# Fitting a helical minibinder to a bacterial DUF4440 protein

Charged arginines, aromatic rings and exposed backbone groups lie close together on this bacterial DUF4440 domain-containing protein. The chemical problem for an 88-residue minibinder is to cover the nonpolar surface while leaving no buried polar group without a partner.

Target sequence: MEELHEVAAALRAREPLFHREAFGLTREYHERMTESDFWEVGASGRRYSREYIIESLEKRYASLIRTTWYIEDFQCREIAEQNYLVTYTLFQGERLSRRSTIWRRSGSDWKVVYHQGTLVE

Starting binder sequence: GKFNFFFKNFSEEEKKILAKALSSFDDEELEIAKRLLKGNKSFQKALDALKKLAKEVKDNGGKPTDEQQRKIDLLQSYLYSTIWTALR

The predicted pose of the binder on its target:
Amino acid sequence: MEELHEVAAALRAREPLFHREAFGLTREYHERMTESDFWEVGASGRRYSREYIIESLEKRYASLIRTTWYIEDFQCREIAEQNYLVTYTLFQGERLSRRSTIWRRSGSDWKVVYHQGTLVE
Amino acid sequence: GKFNFFFKNFSEEEKKILAKALSSFDDEELEIAKRLLKGNKSFQKALDALKKLAKEVKDNGGKPTDEQQRKIDLLQSYLYSTIWTALR
């Protein structure tokens, strides 16, 4: 439990995925924090490849405005050795989505394996 | 095509002002965003504000002042970020 608590805190600091600019904004950072076969499904249902997301993040971070957010119900559990599932509810204004991210520990680094959002009406 | 839903009743010059934010998304993304942002009051307000600002620019000879350009940049950034967030 102590180890899982430390893992949960580290991953909580990294979520919501791609909204934690303090960890890095560069293409190099995003390449390091994603597995080579990373992909995701946005809350819209649209599937996104790793390369598409990295390219889109370069454009997003050139933007002057960020949306606000907060999360609730953060949970973290180990699903295999050094692989963790985090789940949470994401609020962006009146927009509500359920999120799941699979993270893999790689030495002192964290790499995202998969992310999925599901829009809640 | 891809700009018609967001730019209803916009002139061609007004559409040019908005194209930067929307050119970053493919046709499927824009169709999804159109559906998801239907009825979003803040997003509609931003579109209305940009339409009004674009008309002011047109009425003043088609070149924005520095203040107008700053407002255009902020609105474009808001539109981009809102669409990006809705898709993700």
């Amino acid at each position: 439990m102590e180890e899982l608590h430390e893992v949960a805190a580290a991953l909580r600091a990294r979520e919501p995925l791609f909204h934690r600019e303090a960890f890095g904004l560069t293409r190099e950072y995003h390449e390091r924090m994603t597995e080579s076969d990373f992909w995701e499904v946005g809350a819209s249902g649209r599937r996104y490849s790793r390369e598409y997301i990295i390219e889109s993040l370069e454009k997003r971070y050139a933007s002057l405005i960020r949306t606000t957010w907060y999360i609730e119900d953060f949970q973290c559990r180990e699903i295999a050795e050094q692989n963790y599932l985090v789940t949470y509810t994401l609020f962006q204004g009146e927009r509500l989505s359920r999120r799941s991210t699979i993270w893999r520990r790689s030495g002192s680094d964290w790499k995202v394996v998969y992310h999925q959002g599901t829009l809640v009406e | 095509g891809k700009f018609n839903f967001f730019f209803k009743n916009f002139s061609e010059e007004e559409k040019k002002i908005l194209a930067k934010a929307l050119s970053s998304f493919d046709d499927e993304e824009l169709e999804i965003a159109k559906r998801l942002l239907k009825g979003n009051k803040s997003f509609q307000k931003a579109l209305d504000a940009l339409k009004k600002l674009a008309k002011e620019v047109k009425d003043n000879g088609g070149k924005p002042t520095d203040e107008q350009q700053r407002k255009i940049d902020l609105l474009q950034s808001y539109l981009y970020s809102t669409i990006w967030t809705a898709l993700r």

All structures and outcomes here are computed predictions, and none has been confirmed by experiment.

At the start, the binder's helix 3 and the loop before it face target R46, Y48 and Y52. Its helix 5 runs along target S56 to I65, and its C-terminal end meets target A43, S44, R95 and R99. Every edit is in the binder, and each mutant is compared with the parent, the best design so far.

## E29K

What happens when E29K reverses a charge on helix 3? Predicted affinity is far lower. Binder E29 lies against target R46 and hydrogen-bonds to target Y48 and Y52, whereas the mutant cannot be placed reliably. Lysine cannot accept those bonds and probably repels the arginine.

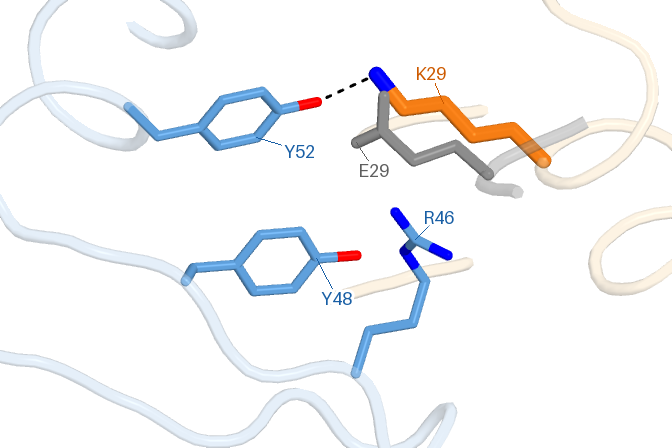
E29K near target R46, Y48 and Y52, with the old side chain gray, the new one orange and target residues blue. Throughout, dashed lines are the polar contacts of just the one model drawn; the text follows the consensus of the predictions, so the two can differ.

## T85I

Does T85I, which trades a hydroxyl for hydrocarbon on helix 5, matter? The score is essentially unchanged, and the parent stays. Both residues hydrogen-bond to target R95 through their backbone, which may explain why the side chain makes little difference.

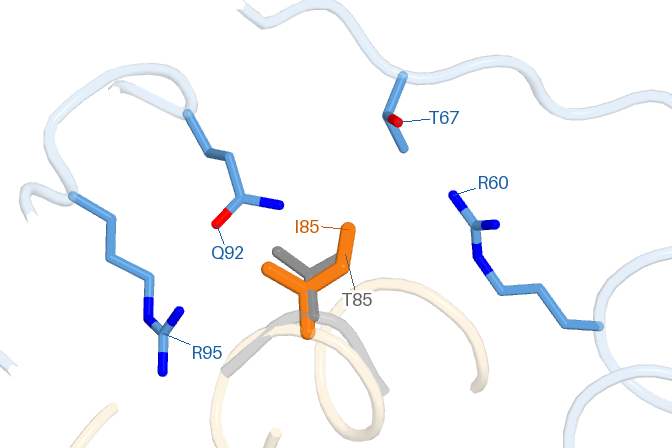
T85I near target R60, T67, Q92 and R95.

## I32Y/R35L

How does helix 3 take I32Y/R35L? The mutant is inferior by the score and has no dependable binding pose. In the parent, I32 only grazes target S44 and R46, and R35 has no lasting contact, so lost contacts do not explain the result.

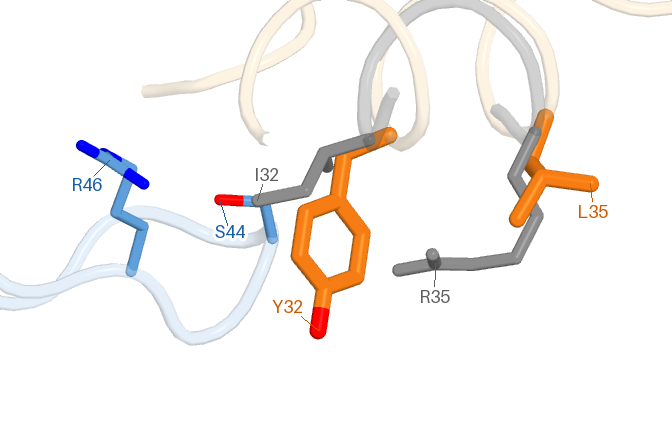
I32Y/R35L near target S44 and R46.

## S77R/Y78F

What does S77R/Y78F do on helix 5? Predicted affinity holds about level, so neither edit is kept. Binder R77 hydrogen-bonds to the backbone of target S63 and rests on target I65, both of which serine only brushed. F78 loses the tyrosine's contact with I65, so gains and losses may cancel.

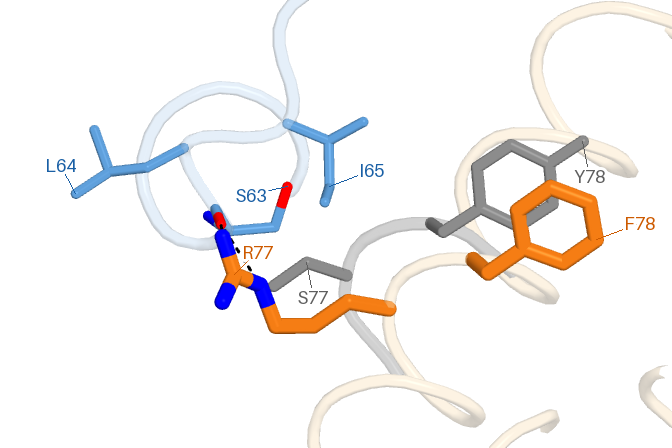
S77R/Y78F near target S63, L64 and I65.

## D26G/S77T

How does D26G/S77T, in a loop and helix 5, compare? It is far inferior by the score, and its placement is uncertain. Glycine removes binder D26's salt bridge to target R46 and may loosen the loop. Threonine adds a branch near target S63 and I65. Either could be responsible.

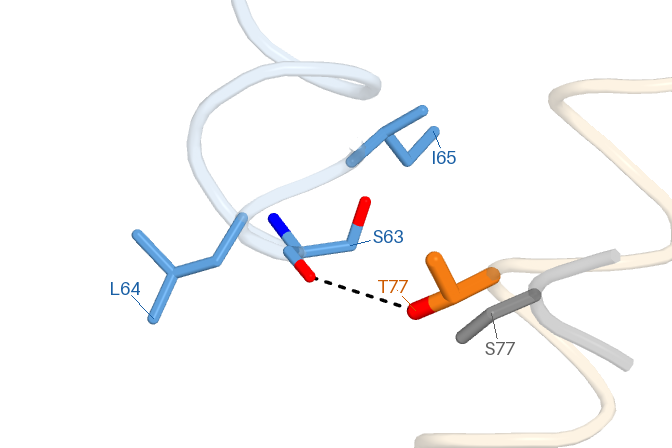
S77T near target S63, L64 and I65.

## E29L/S81Q

What follows from E29L/S81Q, on helices 3 and 5? Predicted affinity is lower. Binder L29 still lies against target R46 but cannot hydrogen-bond to target Y48 and Y52. Q81 trades serine's contacts with target S63 and I65 for hydrogen bonds to target R60. Losing the tyrosine bonds is a plausible cause, though the edits are not separated.

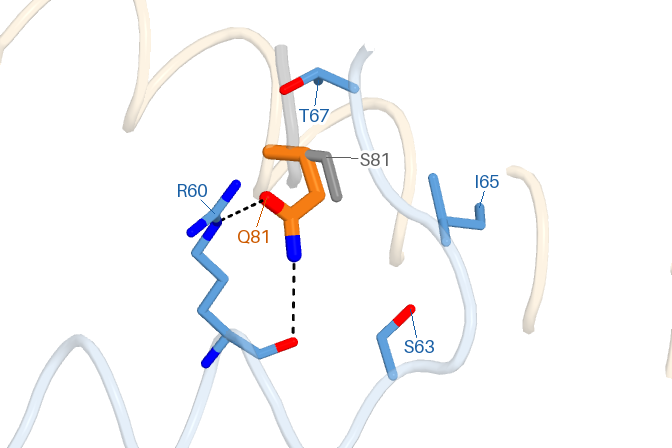
S81Q near target R60, S63, I65 and T67.

## E29R/Y80W

How do the larger side chains of E29R/Y80W fare? The mutant is far inferior by the score, with no trustworthy pose. Tryptophan replaces binder Y80, which bonded to the backbone of target S56 and lay against K59 and R60. A positive charge at 29, beside target R46, could suffice to explain the drop, as E29K suggests.

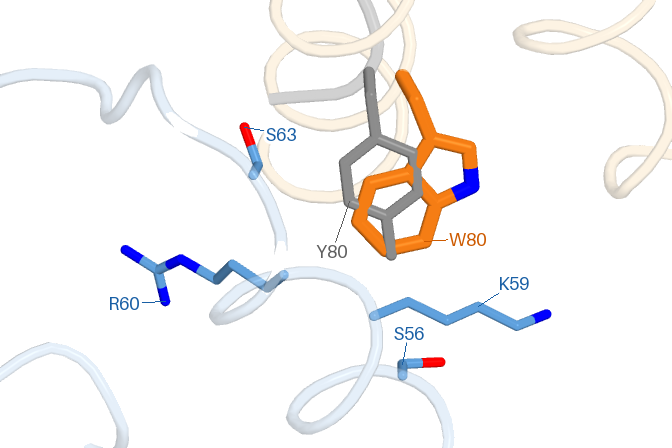
Y80W near target S56, K59, R60 and S63.

## D26S

What is the effect of the single loop edit D26S? Predicted affinity hardly moves, and the parent stays. The salt bridge to target R46 fades to a glancing contact, perhaps tolerated because binder E28 also pairs with that arginine. Losing this bridge is therefore unlikely to explain D26G/S77T by itself.

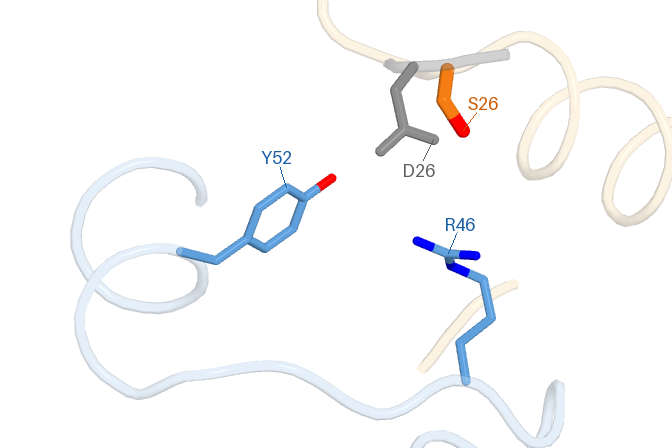
D26S near target R46 and Y52.

## I32D/A86E

What comes of adding acids to helices 3 and 5 with I32D/A86E? This mutant is inferior by the score. Binder E86 keeps its backbone bond to target R95 and adds a salt bridge, while D32 scarcely reaches target R46. The contacts do not explain the decline, though aspartate's poor helix propensity might contribute.

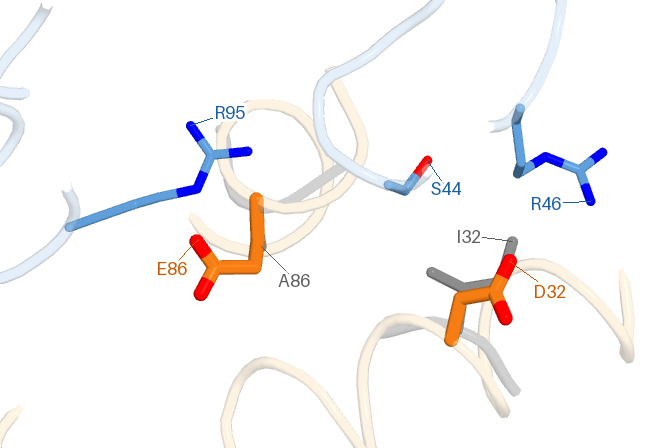
I32D/A86E near target S44, R46 and R95.

## L36H

How does L36H, a polar ring on helix 3, perform? Predicted affinity is lower. Binder L36 sits against target S44, whereas histidine contacts target L119 instead. Leucine's flexible, nonpolar shape probably fits this spot better.

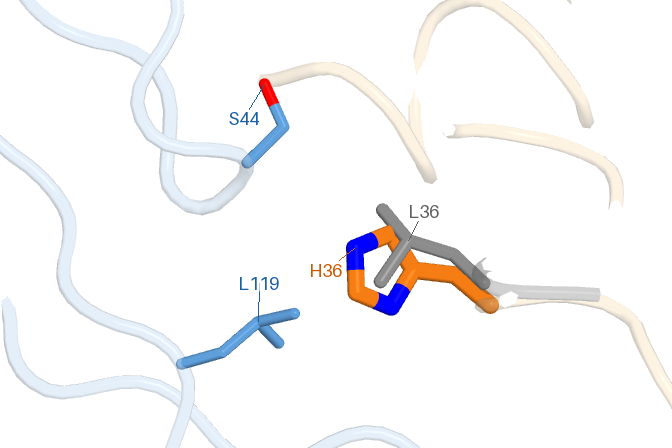
L36H near target S44 and L119.

## Y80F/R88H

What does Y80F/R88H bring to helix 5 and the C-terminus? The mutant is superior by the score and becomes the parent. Binder F80 loses the hydrogen bond to target S56 but stays against K59 and R60. H88 replaces arginine's salt bridge to target E40 with a hydrogen bond, rests on target Y48 and keeps the backbone bonds to target A43 and R99. Binder W84 takes over the contact with target F18. Less positive charge near the target's arginines may help, but neither edit can be credited alone.

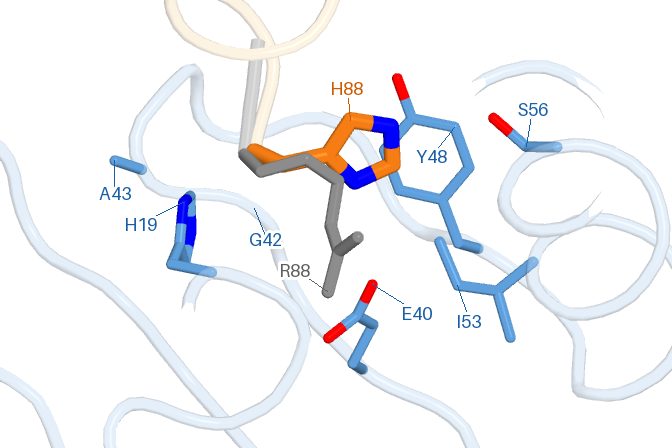
R88H near target E40, A43, Y48 and I53.

## E28A/A86Q

How does E28A/A86Q, on helices 3 and 5, compare with this parent? Predicted affinity is lower. Alanine gives up binder E28's salt bridge and packing with target R46, while Q86 merely keeps the backbone bond to target R95. The lost bridge is a likely cause, although both inferior mutants that alter position 86 also lengthen its side chain.

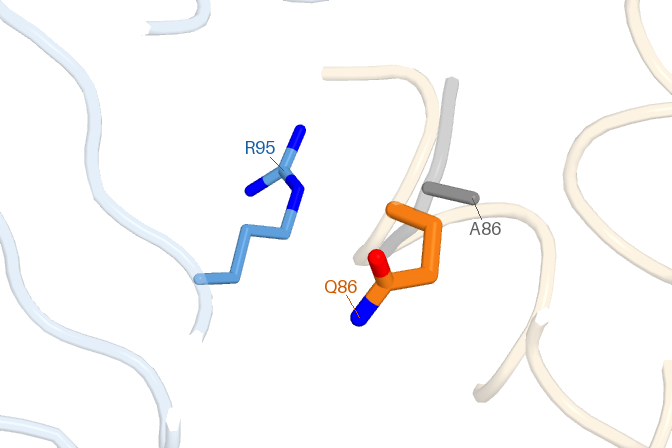
A86Q near target R95.

## S24A/E29D

What happens when S24A/E29D trims side chains in a loop and helix 3? Predicted affinity is higher, and both edits carry forward. Binder S24 only skimmed target K59, but A24 nestles against S56 and K59 and makes a backbone hydrogen bond to S56. D29 keeps the bonds to target Y48 and Y52 and adds a salt bridge to R46. Binder D26 also gains contacts with target Y52, and I32 with R46. Together, the smaller residues may let this region sit closer.

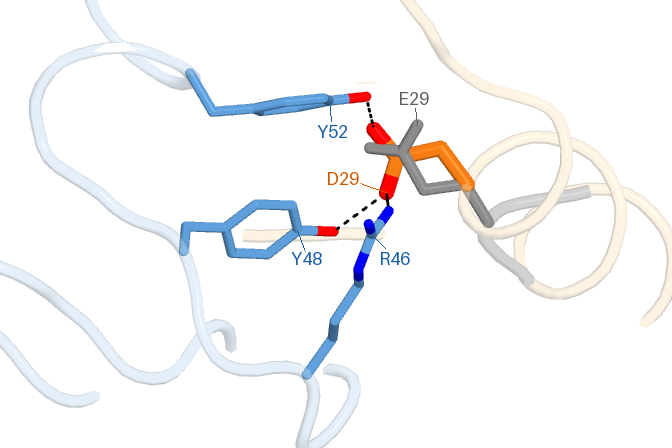
E29D near target R46, Y48 and Y52.

## A21D/D26K

Where does A21D/D26K, in helix 2 and the following loop, leave the design? It is inferior by the score. Binder D21 loses alanine's faint contact with target Y61, and K26 loses aspartate's salt bridge to target R46 and its bonds to Y52. Serine was tolerated at 26 in an earlier parent, so the positive charge or the newer Y52 contacts may be what matters.

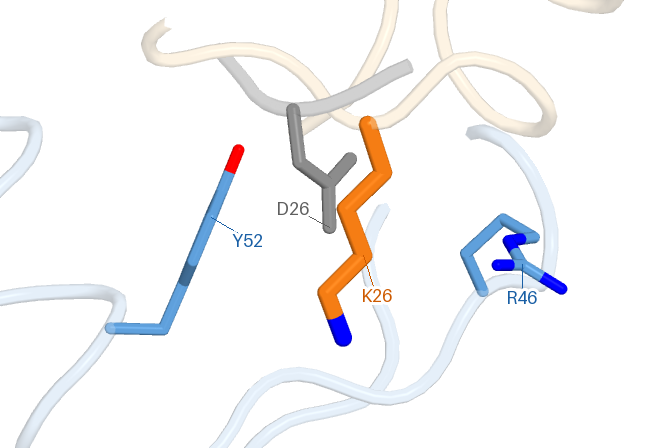
D26K near target R46 and Y52.

## T85N/H88Y

Does T85N/H88Y, at the C-terminal end, make a difference? The score is about the same, so the parent stays. Binder N85 loses threonine's contact with target Q92. Y88 gives up the hydrogen bond to target E40 but adds packing with target I53. Both keep their backbone bonds, which may count for more than these side chains.

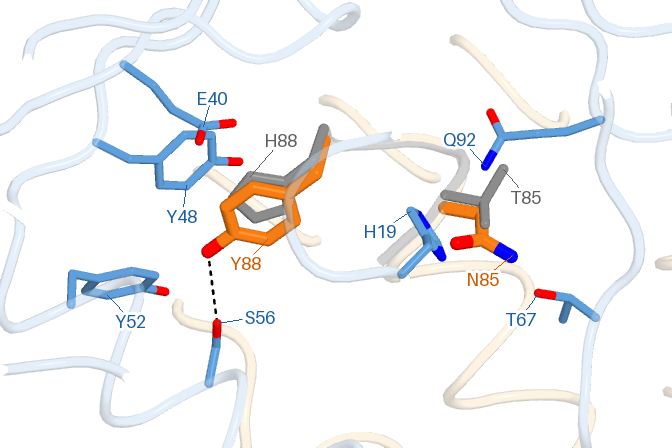
T85N/H88Y near target E40, Y48 and Q92.

## I32Q/Q76W

What results from I32Q/Q76W, on helices 3 and 5? Predicted affinity is little changed, and neither edit is retained. Binder Q32 contacts target S44 instead of R46. W76 still rests on target Y61 but hydrogen-bonds to the backbone of target K59 instead of to Y61. These look like even exchanges.

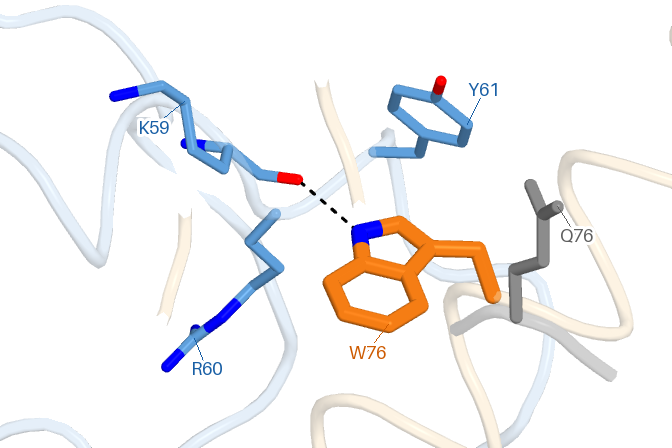
Q76W near target K59, R60 and Y61.

## S81E

How does S81E, an added acid on helix 5, fare? It is superior by the score and becomes the parent. Binder S81 has no steady contact by this stage, whereas glutamate forms a salt bridge with target R60 and lies against T67. Its reach and negative charge probably account for the gain.

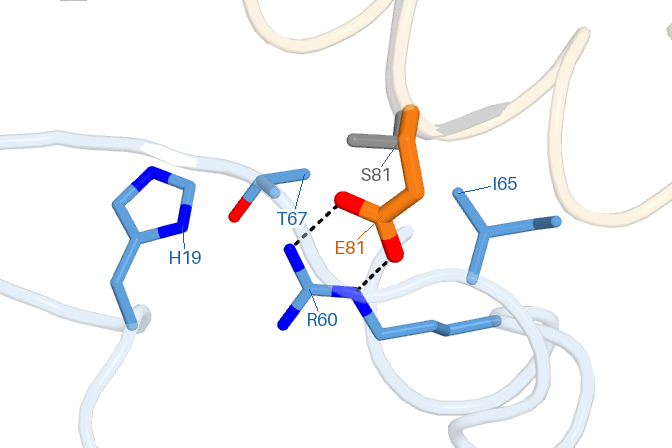
S81E near target H19, R60, I65 and T67.

## A24M/E81W

What does the added bulk of A24M/E81W do in the loop and helix 5? Predicted affinity is lower. Binder M24 still touches target S56 and K59 but loses the backbone bond to S56, and binder S23 loses its own to K59. W81 lies against target R60 and T67 without a salt bridge. Either edit could contribute.

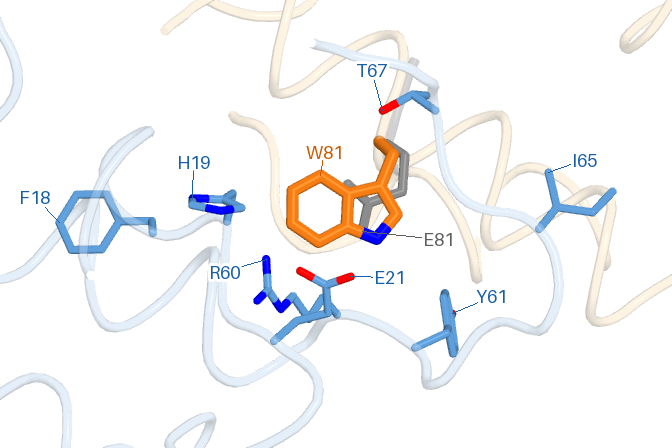
E81W near target H19, R60, I65 and T67.

## E81Y

How does E81Y compare as a single edit on helix 5? The mutant is inferior by the score, and glutamate stays. Tyrosine hydrogen-bonds to target R60 and packs against R60 and S63, but the salt bridge is gone, as is binder A24's bond to target S56. A neutral ring appears to be a poor substitute for the acid.

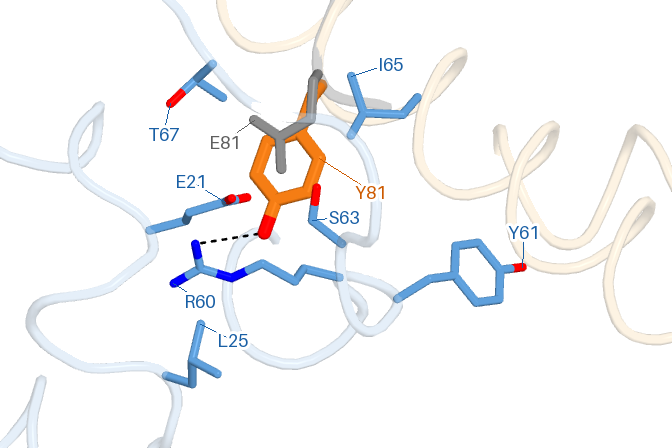
E81Y near target R60, S63, I65 and T67.

## What this target wants from a binder

The best design carries S24A/E29D/Y80F/S81E/R88H. Its predicted affinity is far higher than that of the start, and its interface is modelled with confidence.

Final binder sequence: GKFNFFFKNFSEEEKKILAKALSAFDDEDLEIAKRLLKGNKSFQKALDALKKLAKEVKDNGGKPTDEQQRKIDLLQSYLFETIWTALH

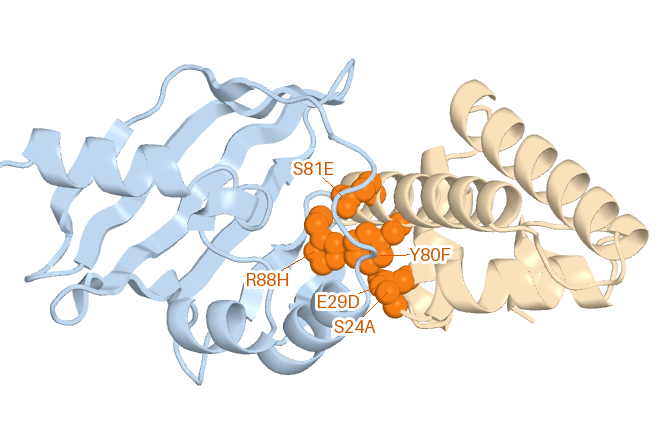
The final complex, with the target pale blue, the binder pale orange and side chains that differ from the start as orange spheres.

The predictions favor acids facing the target's arginines. Binder D26, E28 and D29 surround target R46, with D29 also bonding to target Y48 and Y52, while binder E81 pairs with target R60. An extra salt bridge is no guarantee, as I32D/A86E shows.

They also favor a small residue at binder 24, against target S56 and K59, and leucine at 36, against target S44. Binder F80 and W84 supply aromatic packing around target S56, although W84 was never varied. Binder residues 85 to 88 hold target A43, S44, R95 and R99 through backbone bonds, with some side-chain freedom at 85 and a ring suited to 88.

Above all, the predictions argue against positive charge at binder 29, and against histidine at 36 or a neutral aromatic in place of E81. On evidence from paired edits only, they also discourage lysine at 26, removing the acid at 28 or 29, and bulk at 24.